The target is a YopX domain-containing protein from Pseudomonas: MKNQDKTIRKLATQRVASIFNTPIDTFNESSVFGRDLKATRPPGLFRKNEYDVIEGDILDVCTREKYKSIIAGKLTIYTVGDYCNHMIEYYKANPKDVVKTLKADSLDPDLG

The starting antibody Fv, numbered sequentially along each chain, is: VH: EVQLVESGGGLIQPGGSLRLSCVVSGFNFARAKMSWIRQAPGKGLEWVSVIELIFPPLYADSVKGRFTISRDSSQNTLYLQMNSLRAEDTAVYYCARNNYVFDAWGQGTLVTVSS VL: DIQMTQSPSPLSASVGDRVTITCQASQDINIFVNWYQQKPGKAPKLLIHDASTLQAGVPSRFSGSGSGTDFTFTISSLQPEDIATYYCQQSEEYPYTFGGGTKVEIK

All structures here are computed, as is every judgment of whether an edit strengthens, weakens or preserves binding; nothing is measured.

The first step puts leucine in place of heavy Phe55 and asparagine in place of light Ser91. The phenylalanine, in CDR-H2, rests against target Phe33, Tyr51 and Ile54, while the serine, in CDR-L3, hydrogen-bonds to target Arg41. This variant may well bind far less tightly than the starting design, which remains the running best. No reliable pose emerges, so a lost aromatic fit is only a guess at the cause.

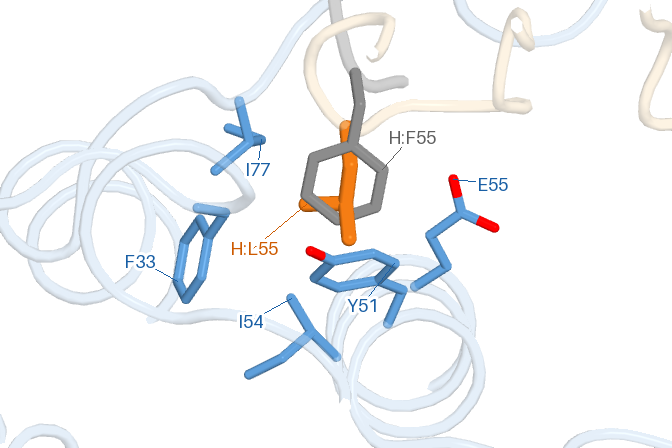
Leucine in place of heavy Phe55 near target Phe33, Tyr51 and Ile54, with the old side chain gray, the new one orange and the target blue. Each close-up shows one of several predicted models, with close polar atoms joined by dashes; the discussion ignores those that don't recur across predictions.

Next, asparagine replaces both heavy Tyr100 and light Asp50. The CDR-H3 tyrosine lies against target Arg41 and Pro42 and hydrogen-bonds to Arg47, Asn49 and Asp52; the CDR-L2 aspartate pairs with target Arg41 and bonds to the Gly44 backbone. With the running best as the baseline, the edits sharply lower predicted affinity. The pose is again uncertain, but removing a ring and a charge from the same target loop is plausibly costly.

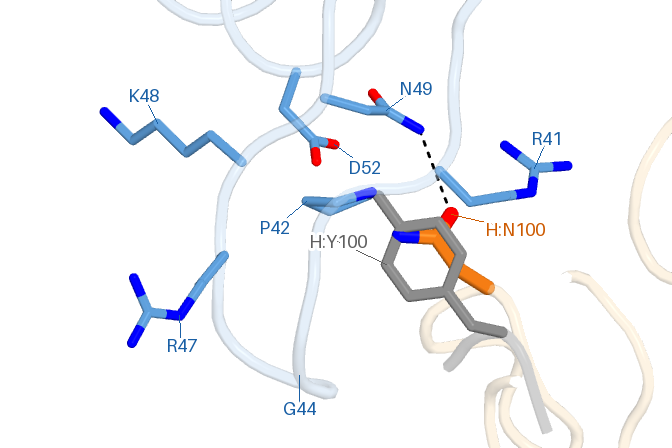
Asparagine in place of heavy Tyr100, with target Arg41, Pro42, Arg47, Asn49 and Asp52.

The third step has aspartate in place of heavy Ala30, which grazes target Ile71, and valine in place of heavy Ile54, which contacts target Glu55 and Ile58 and pairs backbones with Ile77. The variant is expected to roughly equal the running best, and is not kept. Heavy Asp30 reaches target Tyr67, and heavy Val54 preserves the backbone pairing while adding target Leu59 and Ile70. Heavy Leu53 loses target Ile70, however, so gains and losses may cancel.

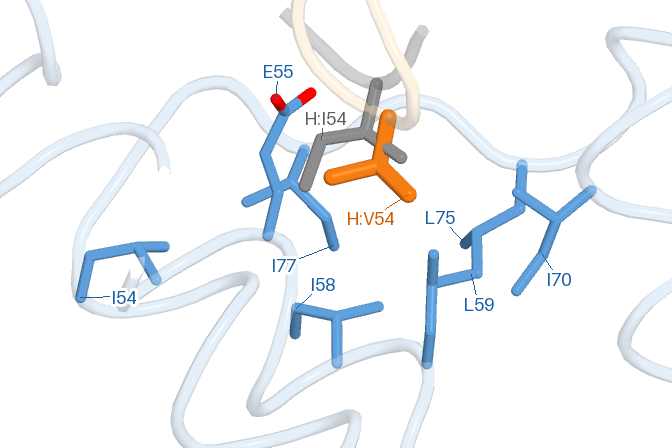
Valine in place of heavy Ile54, among target Glu55, Ile58, Leu59 and Ile77.

Now tryptophan takes the place of heavy Arg31, and leucine that of light Gln55. The CDR-H1 arginine forms a salt bridge with target Glu55 and leans on Leu59; the glutamine only brushes target Leu45. Affinity probably sinks below the running best. The tryptophan lies against target Leu59 and Tyr67, and the leucine finds no lasting partner. The added packing apparently does not repay the lost charge pair.

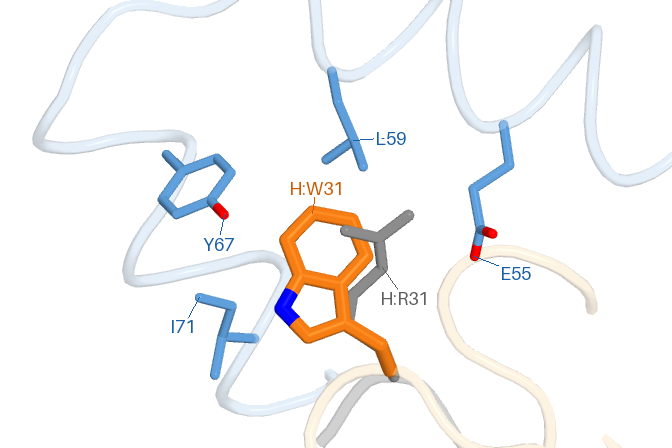
Tryptophan in place of heavy Arg31, with target Glu55, Leu59 and Tyr67.

The fifth step puts histidine in place of heavy Phe55, beside target Phe33, Tyr51 and Ile54, and lysine in place of light Ser91, the partner of target Arg41. The variant may well bind much less tightly than the running best. The binder shifts, the histidine loses target Ile54, and the lysine makes no stable contact. A more polar ring in a hydrophobic patch and a positive charge near an arginine could each be responsible.

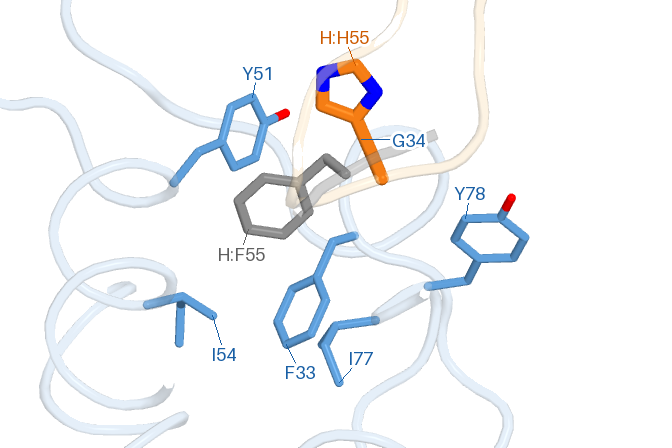
Histidine in place of heavy Phe55, with target Phe33, Tyr51 and Ile77.

Valine in place of heavy Ile54, against target Glu55, Ile58 and Ile77, now comes with phenylalanine in place of heavy Asp103, at the fringe of target Phe46. Together they raise predicted affinity, and this becomes the running best. The valine keeps the backbone pairing and adds target Leu59, while the phenylalanine has no persistent contact. Since valine brought no net gain alongside heavy Asp30, its companion edit seems to matter, though the contacts do not show how.

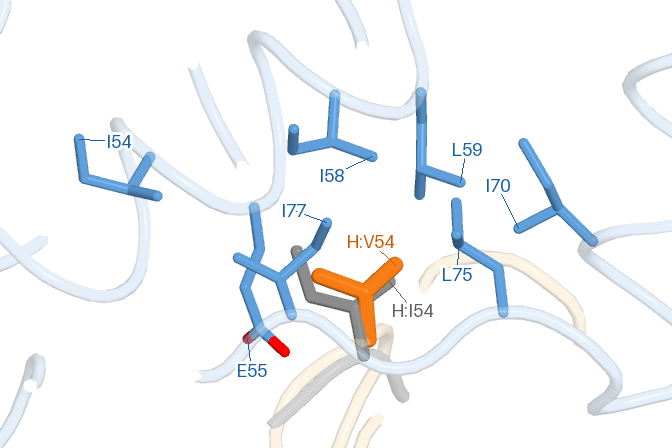
Valine in place of heavy Ile54, beside target Glu55, Ile58, Leu59 and Ile77.

From this design, the next step puts glutamate in place of heavy Asn99, which here bonds to the backbone of target Leu45, and aspartate in place of light Asn30, which has no regular partner. The variant is expected to fall short of the running best. The glutamate only skims target Leu45 and the aspartate stays clear of the target. A hydrogen bond is lost with nothing in return, which may account for the drop.

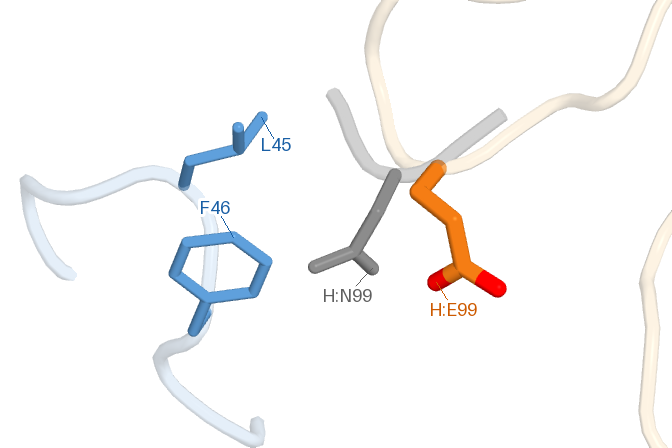
Glutamate in place of heavy Asn99, near target Leu45 and Phe46.

The eighth step has isoleucine in place of heavy Leu53 and threonine in place of heavy Val54. Both old residues sit on target Glu55 and Leu59, and the valine also meets Ile58 and Ile77. Affinity probably sinks far below the running best. Most contacts survive, and the threonine even adds a hydrogen bond to target Glu55, although it stops packing against Ile77. A hydroxyl among hydrophobic residues or the isoleucine's branching might be unfavorable, but the contacts hardly explain so large a loss.

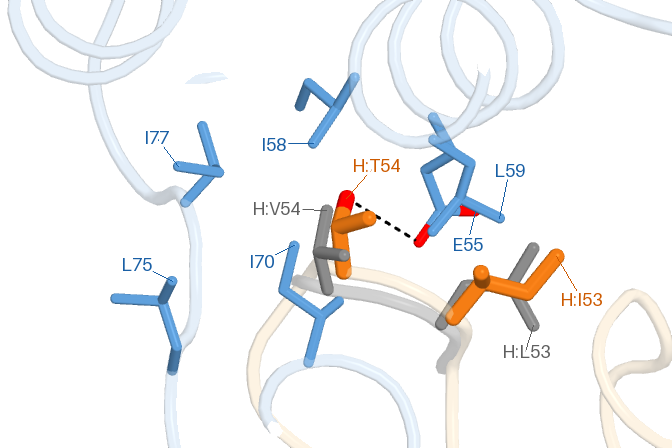
Isoleucine in place of heavy Leu53 and threonine in place of heavy Val54, with target Glu55, Ile58, Leu59 and Ile77.

Tryptophan then replaces both heavy Tyr100, which covers target Arg41 and Pro42 and bonds to Asn49, and light Gln55, at the edge of target Leu45. This variant may well bind far less tightly than the running best. Both new rings reach target Leu45, and heavy Trp100 still touches target Arg41 and Asn49, but Pro42 and the hydrogen bond are lost. Aromatic bulk seems a poor substitute for tyrosine's shape and hydroxyl.

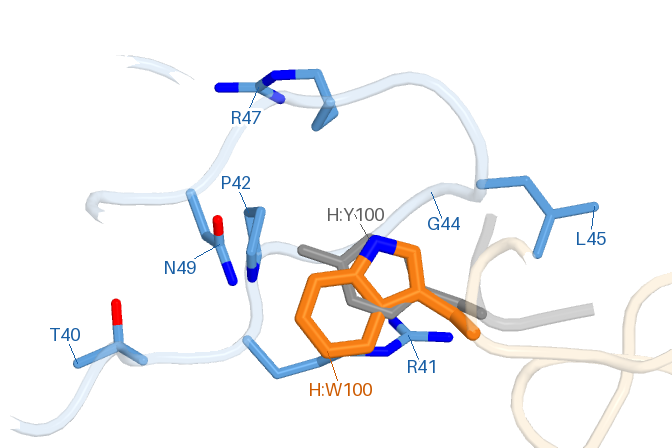
Tryptophan in place of heavy Tyr100, with target Arg41, Pro42, Leu45 and Asn49.

The tenth step pairs glutamate in place of heavy Asn99, the backbone partner of target Leu45, with leucine in place of light Glu92, which holds no consistent contact. Against the running best, predicted affinity rises, and both edits are carried forward. Heavy Glu99 now lies against target Phe46 and light Leu92 against target Arg41, while heavy Leu53 regains target Ile70 and Ile71. The same glutamate fared worse with light Asp30, so the leucine may be the useful change, perhaps by covering the arginine's aliphatic stem.

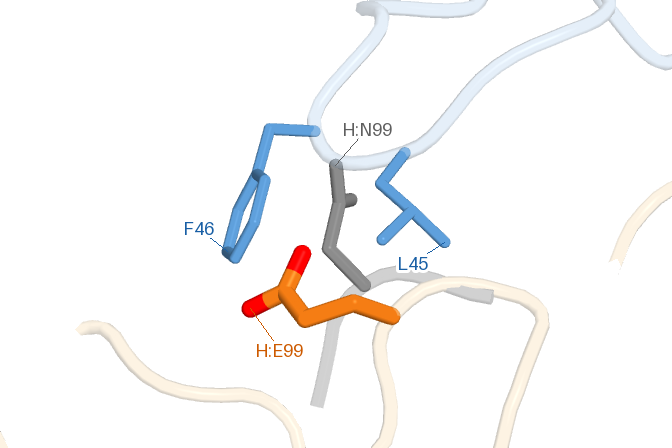
Glutamate in place of heavy Asn99, beside target Leu45 and Phe46.

Next come methionine in place of heavy Tyr100 and alanine in place of light Asp50. Both old residues engage target Arg41, the tyrosine also holding Pro42, Arg47 and Asn49, and the aspartate Gly44. The variant is expected to fall well short of the running best. The methionine merely grazes target Pro43 and the alanine loses contact altogether, which likely loosens the grip on this loop.

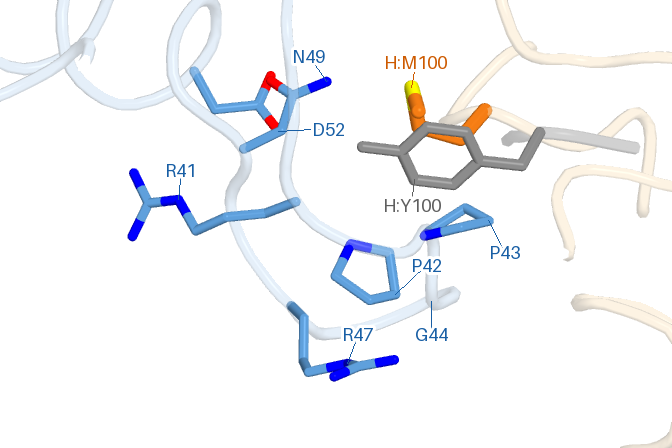
Methionine in place of heavy Tyr100, with target Arg41, Pro42, Pro43 and Asn49.

The twelfth step puts aspartate in place of both heavy Asn98 and light Asn30, neither of which reliably touches the target. Affinity probably rises above the running best, and this variant takes over. The aspartates make no stable contacts either. Heavy Arg97 gains target Phe46, but heavy Lys33 loses its salt bridge to target Asp52, and heavy Glu52 comes close to that same acid. The contacts do not explain the gain; loop shaping or longer-range attraction to the target's basic loop is possible.

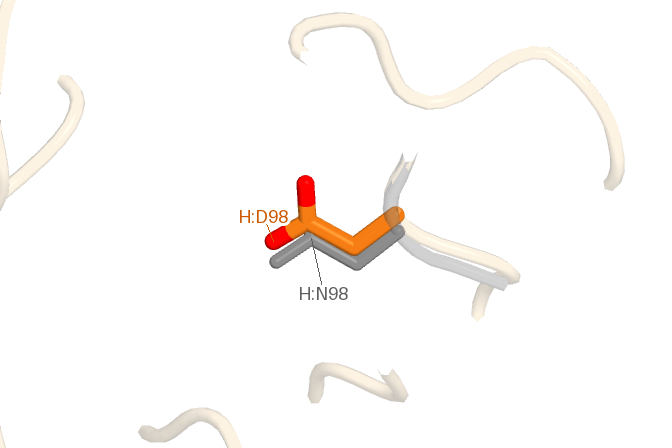
Aspartate in place of heavy Asn98, with no target residue near enough to draw.

Isoleucine now goes in place of heavy Val101, which touches target Leu45, and histidine in place of light Phe32, whose ring in CDR-L1 spans target Arg41, Pro42 and Pro43. The variant may well bind much less tightly than the running best. The isoleucine adds target Arg41, and the histidine hydrogen-bonds to that arginine but leaves both prolines. Prolines pack well against aromatic faces, so this loss is a likely cause, though crowding by the isoleucine is also possible.

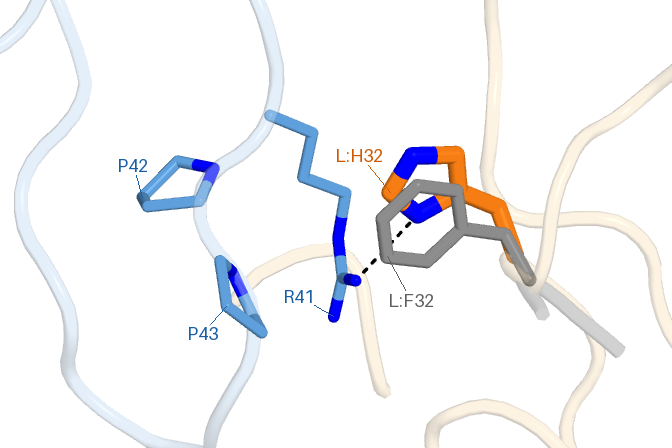
Histidine in place of light Phe32, with target Arg41, Pro42 and Pro43.

The following step has phenylalanine in place of heavy Arg97, which rests on target Phe46, and tryptophan in place of light Leu92, by now only brushing target Arg41. Relative to the running best, the pair lowers predicted affinity. The phenylalanine keeps the contact with target Phe46, and the tryptophan finds no firm partner. The larger rings gain no new contacts, but the reason for the decline is unclear.

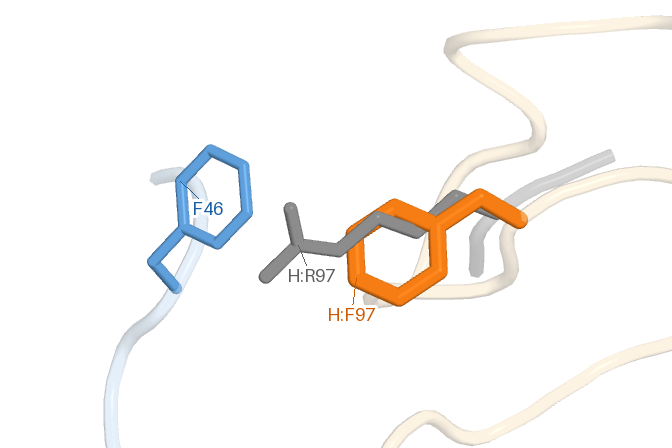
Phenylalanine in place of heavy Arg97, next to target Phe46.

In the fifteenth step, arginine replaces heavy Tyr100, the partner of target Arg41, Pro42, Arg47 and Asn49, and asparagine replaces light Ser91, which bonds to target Arg41. The variant is expected to fall far short of the running best. The asparagine preserves the serine's hydrogen bonds, whereas the arginine gives up the tyrosine's contacts for a salt bridge to target Asp52. That makes the missing tyrosine the likelier cause.

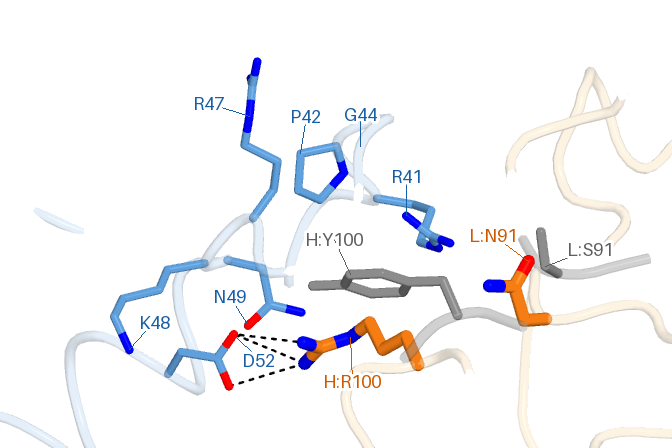
Arginine in place of heavy Tyr100 and asparagine in place of light Ser91, with target Arg41, Pro42, Asn49 and Asp52.

Then isoleucine goes in place of heavy Phe55, against target Phe33, Tyr51 and Ile54, and alanine in place of light Phe32, against target Arg41, Pro42 and Pro43. Affinity probably drops far below the running best. The binder moves, the isoleucine loses target Ile54, and the alanine retains only a glancing contact with target Pro42. The two rings plausibly help seat the antibody, though their contributions cannot be separated.

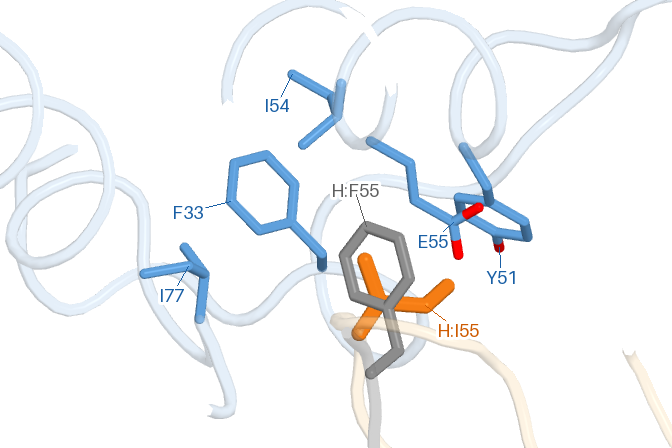
Isoleucine in place of heavy Phe55, with target Phe33, Tyr51 and Ile54.

The next step puts asparagine in place of heavy Leu53, nestled among target Glu55, Leu59, Ile70 and Ile71, and valine in place of light Ile31, which skims target Pro43. The variant may well bind far less tightly than the running best. The asparagine hydrogen-bonds to target Glu55 but abandons the three hydrophobic residues, and the valine loses its slight contact. A polar bond probably cannot replace that packing.

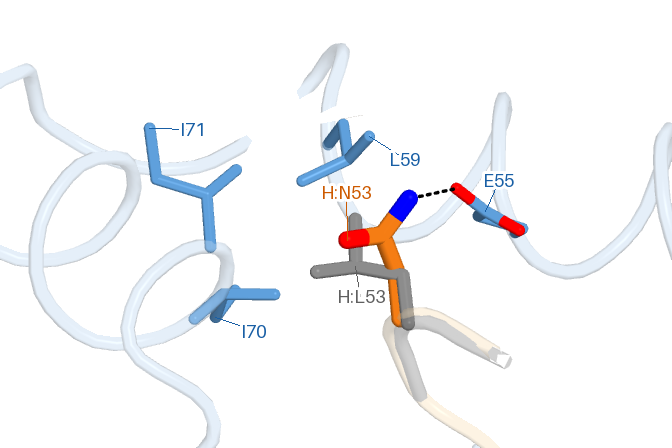
Asparagine in place of heavy Leu53, with target Glu55, Leu59, Ile70 and Ile71.

Isoleucine in place of heavy Arg31 is then combined with serine in place of light Asp50. The arginine pairs with target Glu55 and touches Leu59 and Ile71; the aspartate pairs with target Arg41 and bonds to Gly44. With the running best as the baseline, the edits lower predicted affinity. The isoleucine just reaches target Ile71 and the serine just reaches target Gly44, so the lost salt bridges are the natural explanation.

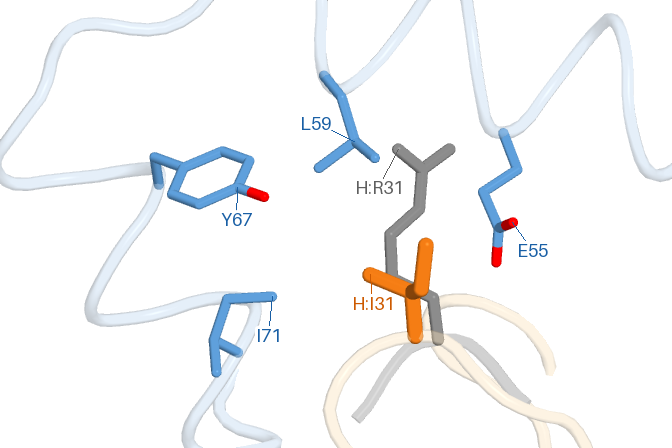
Isoleucine in place of heavy Arg31, with target Glu55, Leu59 and Ile71.

The overall best is the design from the twelfth step, predicted to bind far more tightly than the start and modelled with a confident interface. It carries heavy Val54, Asp98, Glu99 and Phe103, with light Asp30 and Leu92: VH: EVQLVESGGGLIQPGGSLRLSCVVSGFNFARAKMSWIRQAPGKGLEWVSVIELVFPPLYADSVKGRFTISRDSSQNTLYLQMNSLRAEDTAVYYCARDEYVFFAWGQGTLVTVSS VL: DIQMTQSPSPLSASVGDRVTITCQASQDIDIFVNWYQQKPGKAPKLLIHDASTLQAGVPSRFSGSGSGTDFTFTISSLQPEDIATYYCQQSLEYPYTFGGGTKVEIK

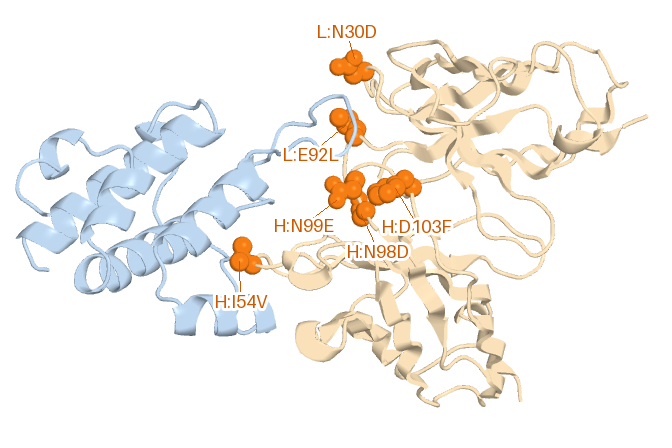
The final complex, with the target pale blue, the binder pale orange and side chains that differ from the start as orange spheres.

The predictions favor a binder that holds two neighboring surfaces, although paired edits make each position's role an inference. On the target loop from Arg41 to Asn49, they favor tyrosine at heavy 100 for both packing and hydrogen bonding, phenylalanine at light 32 over the prolines, and an acid at light 50 with a small polar residue at light 91 for target Arg41. On the helical surface, they favor phenylalanine at heavy 55 against target Phe33, Tyr51 and Ile54, and leucine at heavy 53 against target Leu59, Ile70 and Ile71. Valine or isoleucine suits heavy 54, whose backbone pairs with target Ile77, and arginine at heavy 31 complements target Glu55.

The changes to avoid are replacing those aromatic rings, even with other rings, putting polar side chains into the hydrophobic CDR-H2 contacts, and giving up the salt bridges to target Arg41 and Glu55. The predicted gains come from leaving these anchors intact, allowing a conservative trim at heavy 54, and adjusting the margins, particularly the CDR-H3 residues around target Phe46 and the nearby light-chain loops.